Recognition of Actin-Related Protein 2/3 Complex Subunit 3 by an Antibody Fv

A surface that mixes charged and nonpolar side chains poses a double problem: a binder must cover the nonpolar patches while compensating the polar groups that it deprives of water. Actin-related protein 2/3 complex subunit 3 presented such a site, built from helices and loops.

Target sequence: MPAYHSEIEEFQRQVGNMAILPLRTKVRGPAPSVNADNDIIDESLYYFKANVFFRTYEVKSEVDRVLIYITLYITECLKKLARCTSKEQGQQELYAMAIAKFDIPGDAGFPLNSVYSKPDNADLMREYLLQLRQETGYRVLEKVFDTTDDKPNKWWICFARKRFMEKSLSGPGQ

Starting antibody Fv: VH: EVQLVESGGGLVQPGGSLRLSCAASEFTLSDYQMSWVRQAPGKGLEWVSVIYFDGDSDYADSVKGRFTISRDSSKNTLYLQMNSLRAEDTAVYYCARHLLQLRLEYWGQGTLVTVSS VL: DIQMTQPPSPLFASVGDRVTITCRASQSIIVALAWYQQKPGKAPKLLIYKASTLQSGVPSRFSGSGSETEFTLTISSLQPDDFATYYCQQAYKVPWTFGQGTKVEIK

All structures and binding outcomes described here came from computational prediction rather than measurement. Residues were numbered sequentially along each chain, and each mutant was made from and compared with the incumbent, the best design up to that point.

1. Heavy-chain H98L, in CDR-H3, was predicted to be beneficial and was carried forward. Histidine and leucine each only grazed target Glu127, so the contacts did not explain the gain. The nonpolar side chain may have suited the loop's own packing better.

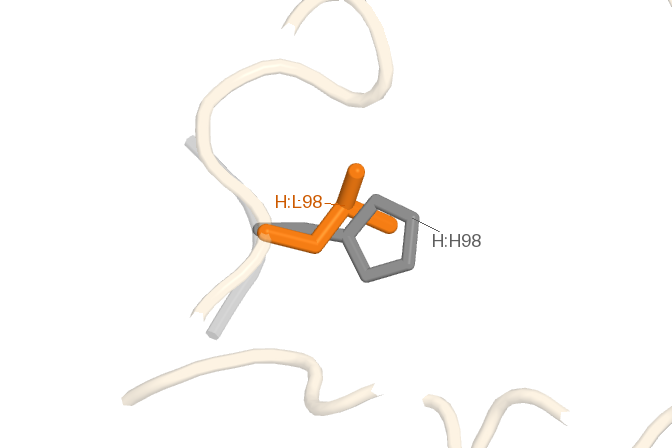
Heavy-chain H98L, with the old side chain gray and the new one orange; target residues, blue in other close-ups, are too distant to appear. In every panel, a dashed line is a polar contact in that particular model; the discussion ignores those that don't recur across predictions.

2. Light-chain I30V, in CDR-L1, was predicted to be neutral, and the incumbent stood. Isoleucine lay against target Gln92 and Tyr95, whereas valine, one carbon smaller, retained only Tyr95. The Gln92 contact therefore seemed dispensable while a branched aliphatic group still met the tyrosine.

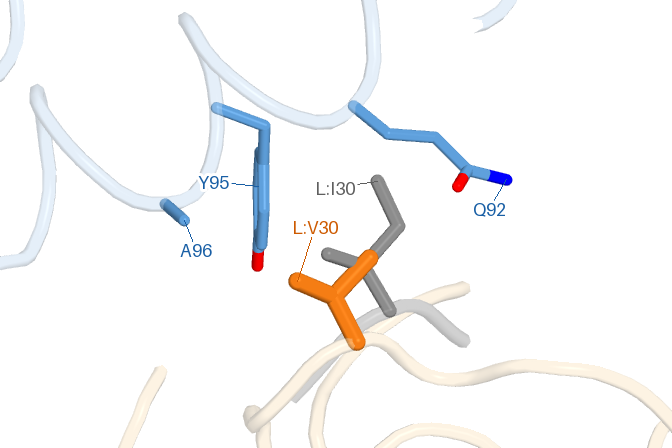
Light-chain I30V with target Gln92, Tyr95 and Ala96.

3. With heavy-chain Y52W in CDR-H2 and Q101G and L102M in CDR-H3, predicted binding was far weaker, and the set was dropped. In the incumbent, heavy-chain Tyr52 and Gln101 rested against target Arg28, Gln101 also hydrogen-bonded to its backbone, and heavy-chain Leu102 covered target Ile99. The mutant could not be placed reliably on the target, so its contacts were unknown, and no single replacement could be blamed.

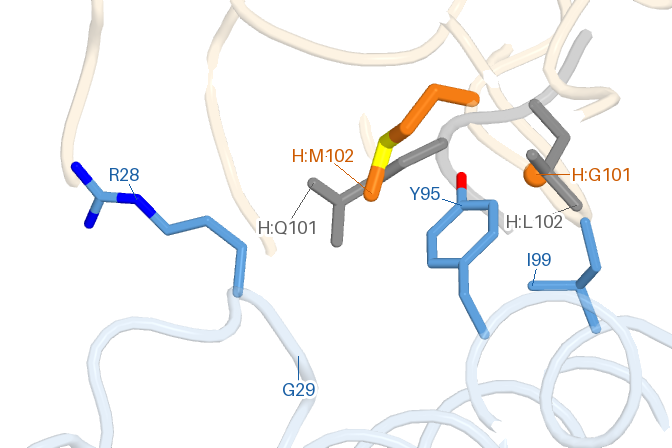
Heavy-chain Q101G and L102M laid onto the earlier design's pose, with target Arg28, Gly29, Tyr95 and Ile99.

4. Heavy-chain Q101T alone produced a large predicted loss and was discarded. No dependable binding geometry emerged. Threonine is polar but shorter than glutamine and branched near the main chain, so it probably could not reproduce the packing and backbone hydrogen bond at target Arg28.

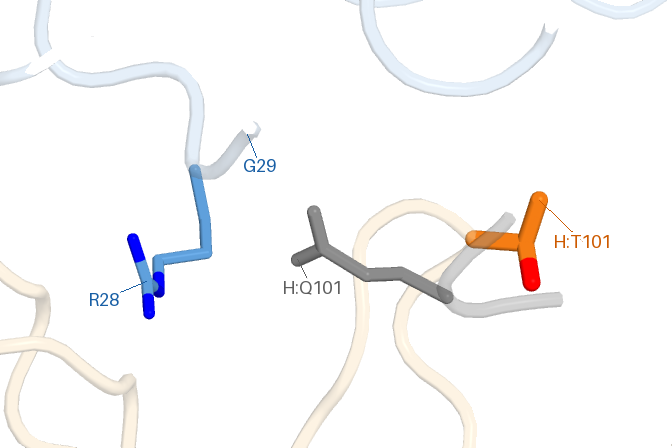
Heavy-chain Q101T with target Arg28 and Gly29.

5. The mutant combining heavy-chain S57A in CDR-H2 with L104F in CDR-H3 outperformed the incumbent in silico and took its place. Neither position made a persistent target contact before or after replacement. An indirect effect on loop support was plausible, although the two contributions could not be separated.

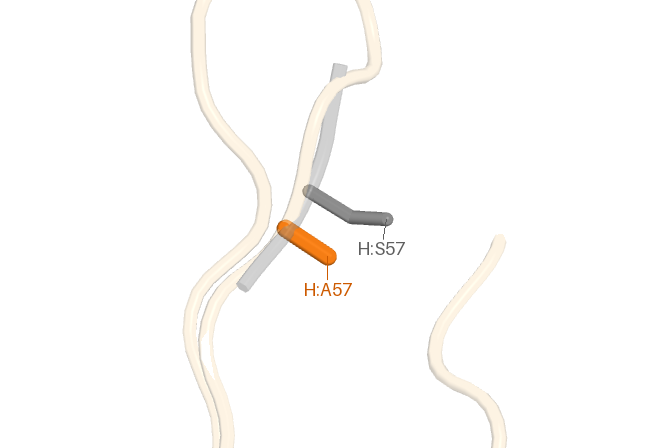
Heavy-chain S57A, with no target residue near enough to be drawn.

6. Heavy-chain F53Y, in CDR-H2, was predicted to be deleterious and was not kept. Tyrosine preserved phenylalanine's packing against target Gly29, Pro30 and Glu127 and added a hydrogen bond to Glu127. Elsewhere, heavy-chain Leu99 gained contact with target Glu127 and light-chain Val31 with target Ile99, while heavy-chain Asp31 lost its hydrogen bond to target Asn121. That loss, or the cost of desolvating the new hydroxyl, may have outweighed the additions.

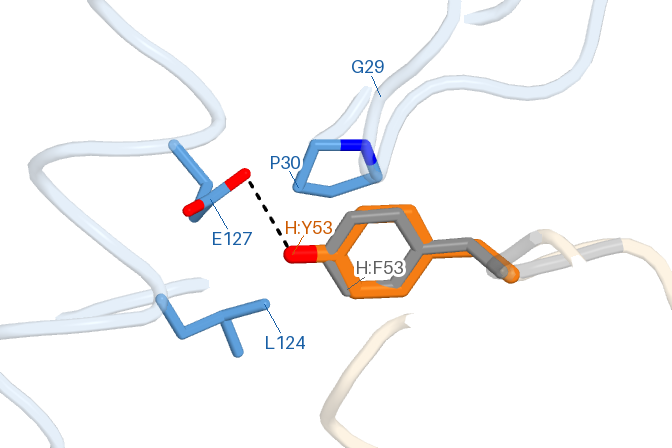
Heavy-chain F53Y with target Gly29, Pro30, Leu124 and Glu127.

7. Light-chain K93S, in CDR-L3, left predicted binding essentially unchanged, and lysine stayed. Neither side chain engaged the target consistently, which suggested that the positive charge contributed little to recognition.

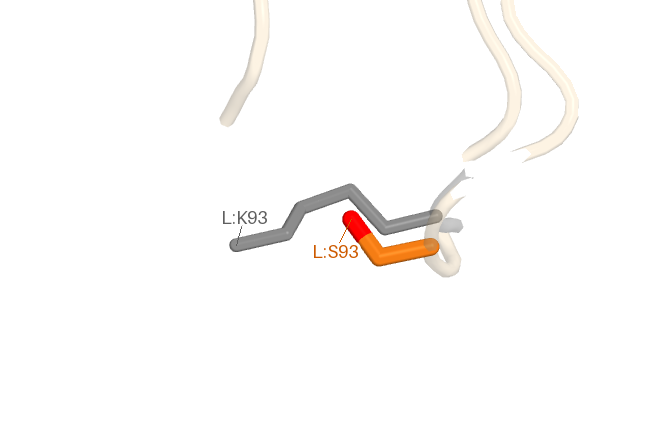
Light-chain K93S, with no target residue within drawing range.

8. With heavy-chain L99M and R103F in CDR-H3 and light-chain A91L in CDR-L3, the modelled interface improved, and all three were adopted. Methionine lay against target Asp123 as leucine had. Heavy-chain position 103 had no lasting target contact in either form, and light-chain position 91 gave up a glancing contact with target Tyr95. Heavy-chain Glu105 also ceased to sit near target Asp123. Relief of repulsion between these carboxylates may have helped, but no individual replacement could be credited.

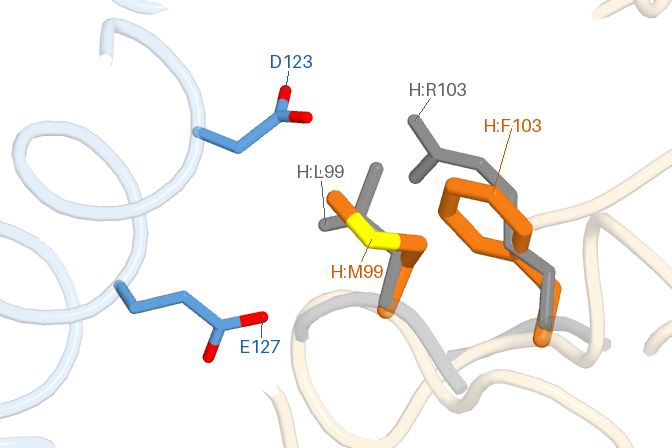
Heavy-chain L99M and R103F with target Asp123 and Glu127.

9. Heavy-chain F53A and D58V, both in CDR-H2, made the modelled interface deteriorate sharply and were rejected. Alanine merely brushed target Gly29, where the ring had covered Gly29, Pro30 and Glu127, and valine forfeited aspartate's salt bridge to target Arg28. Heavy-chain Asp54 formed a bridge to that arginine, apparently without compensating. Heavy-chain Tyr32 also switched its hydrogen bond from target Asp123 to Asn121, and heavy-chain Glu105 again approached target Asp123. Lost packing and altered charge pairing could both have contributed.

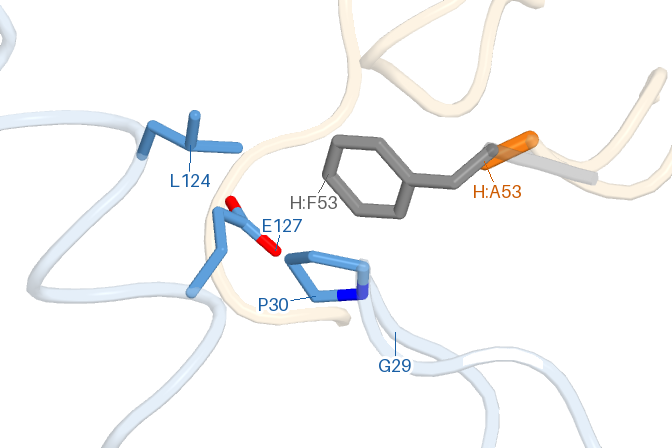
Heavy-chain F53A with target Gly29, Pro30, Leu124 and Glu127.

10. Light-chain A32V, in CDR-L1, was predicted to be strongly deleterious, and alanine was retained. Its methyl group had sat against target Tyr95, whereas the valine mutant yielded no trustworthy arrangement of the complex. The space beside the tyrosine was probably too tight for a branched side chain.

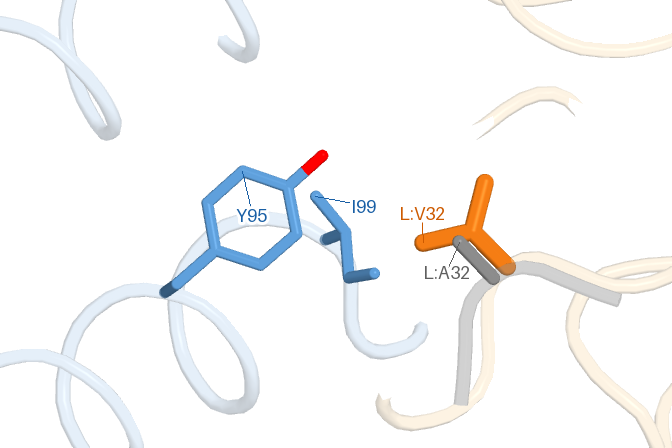
Light-chain A32V with target Tyr95 and Ile99.

11. The light-chain I30H mutant underperformed in silico by a wide margin and was set aside. Histidine still met target Gln92 and Tyr95, so the contacts alone did not account for the result. Given the tolerance of valine, this position appeared to prefer a branched aliphatic group to a flat, polar ring.

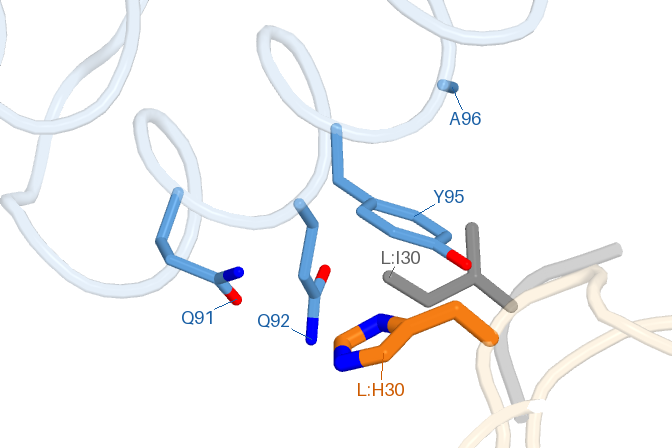
Light-chain I30H with target Gln91, Gln92, Tyr95 and Ala96.

12. Heavy-chain E105D, in CDR-H3, gave a predicted gain and entered the incumbent. Neither acid held a steady target contact in this comparison, leaving the cause uncertain. The shorter side chain may have been less able to stray toward the like charge of target Asp123, as glutamate had in earlier designs.

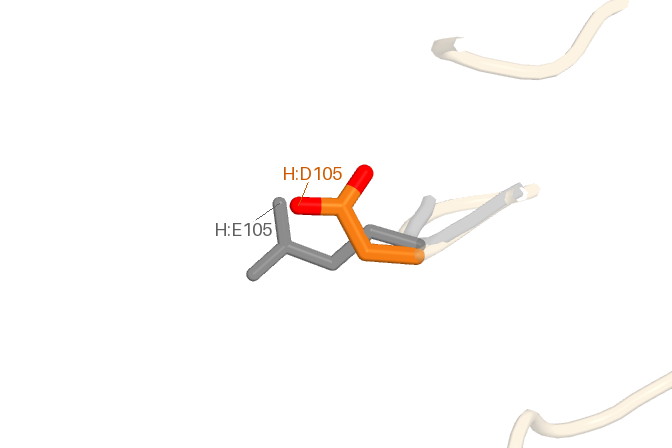
Heavy-chain E105D, with no target residue close enough to show.

13. When heavy-chain Y32Q in CDR-H1 was paired with light-chain I30Q, predicted binding was much weaker, and neither was kept. The tyrosine had packed against and hydrogen-bonded to target Asp123, whereas glutamine only skimmed Asp123, Leu124 and Glu127. Light-chain Gln30 kept target Tyr95 but not Gln92. Although heavy-chain Asp31 gained contact with target Leu124, target Arg28 lost its salt bridge with heavy-chain Asp58 and its hydrogen bond with heavy-chain Gln101, and light-chain Ala32 no longer rested on target Tyr95. Together, the replacements seemed to loosen the whole interface.

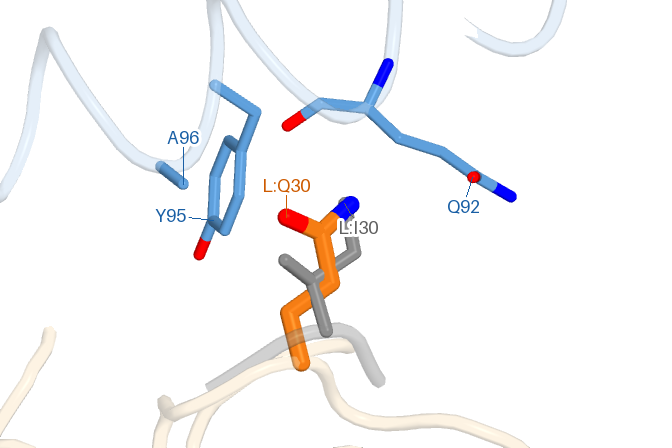
Light-chain I30Q with target Gln92, Tyr95 and Ala96.

14. Heavy-chain Q101T, now made in the updated incumbent, again caused a large predicted loss and was rejected. The antibody adopted a different pose, in which threonine made only marginal contact with target Cys84, Thr85, Asp150 and Pro152. Losses in two backgrounds supported the inference that glutamine's hold on target Arg28 helped to fix the binding orientation.

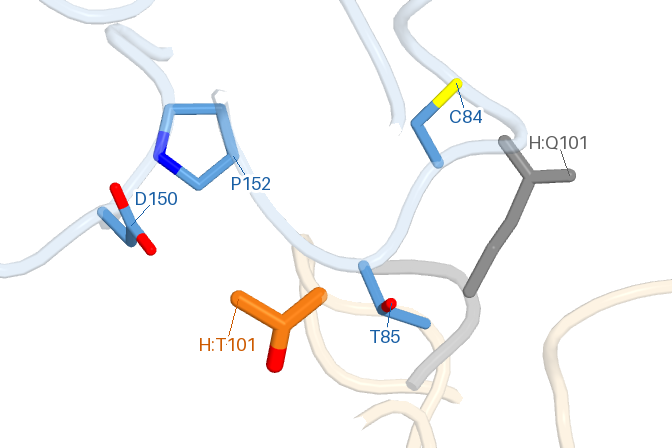
Heavy-chain Q101T, with the old binder laid onto the new pose, beside target Cys84, Thr85, Asp150 and Pro152.

The best design overall was mutant 12, which far outperformed the starting antibody in silico and had a confidently modelled interface. It carried heavy-chain S57A, H98L, L99M, R103F, L104F and E105D, together with light-chain A91L.

Final sequence: VH: EVQLVESGGGLVQPGGSLRLSCAASEFTLSDYQMSWVRQAPGKGLEWVSVIYFDGDADYADSVKGRFTISRDSSKNTLYLQMNSLRAEDTAVYYCARLMLQLFFDYWGQGTLVTVSS VL: DIQMTQPPSPLFASVGDRVTITCRASQSIIVALAWYQQKPGKAPKLLIYKASTLQSGVPSRFSGSGSETEFTLTISSLQPDDFATYYCQQLYKVPWTFGQGTKVEIK

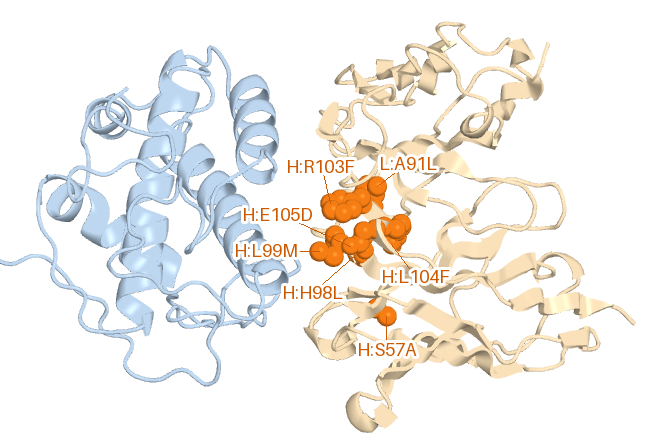
The whole final complex, with the target pale blue, the binder pale orange and side chains that differ from the start as orange spheres.

The predictions favored a binder that surrounded target Arg28 with heavy-chain carboxylates at 56 and 58, tyrosine at 52 and, most clearly, a glutamine at 101 able to reach its backbone. Heavy-chain Phe53 supplied a nonpolar ring for target Gly29 and Pro30, and heavy-chain Tyr32 a hydrogen bond for target Asp123. Heavy-chain Leu100, never varied, covered target Arg126, Glu127 and Leu130, while heavy-chain Leu102 and light-chain Val31 and Lys50 met target Ile99. Around target Tyr95, alongside light-chain Tyr92, the preference was for light-chain isoleucine or valine at 30 and a small alanine at 32.

The predictions disfavored a shorter side chain at heavy-chain 101, an added hydroxyl at heavy-chain 53, polarity at light-chain 30 and bulk at light-chain 32, and possibly a carboxylate near target Asp123. Predicted gains came from preserving the principal contacts while making mostly nonpolar replacements around them, chiefly in CDR-H3.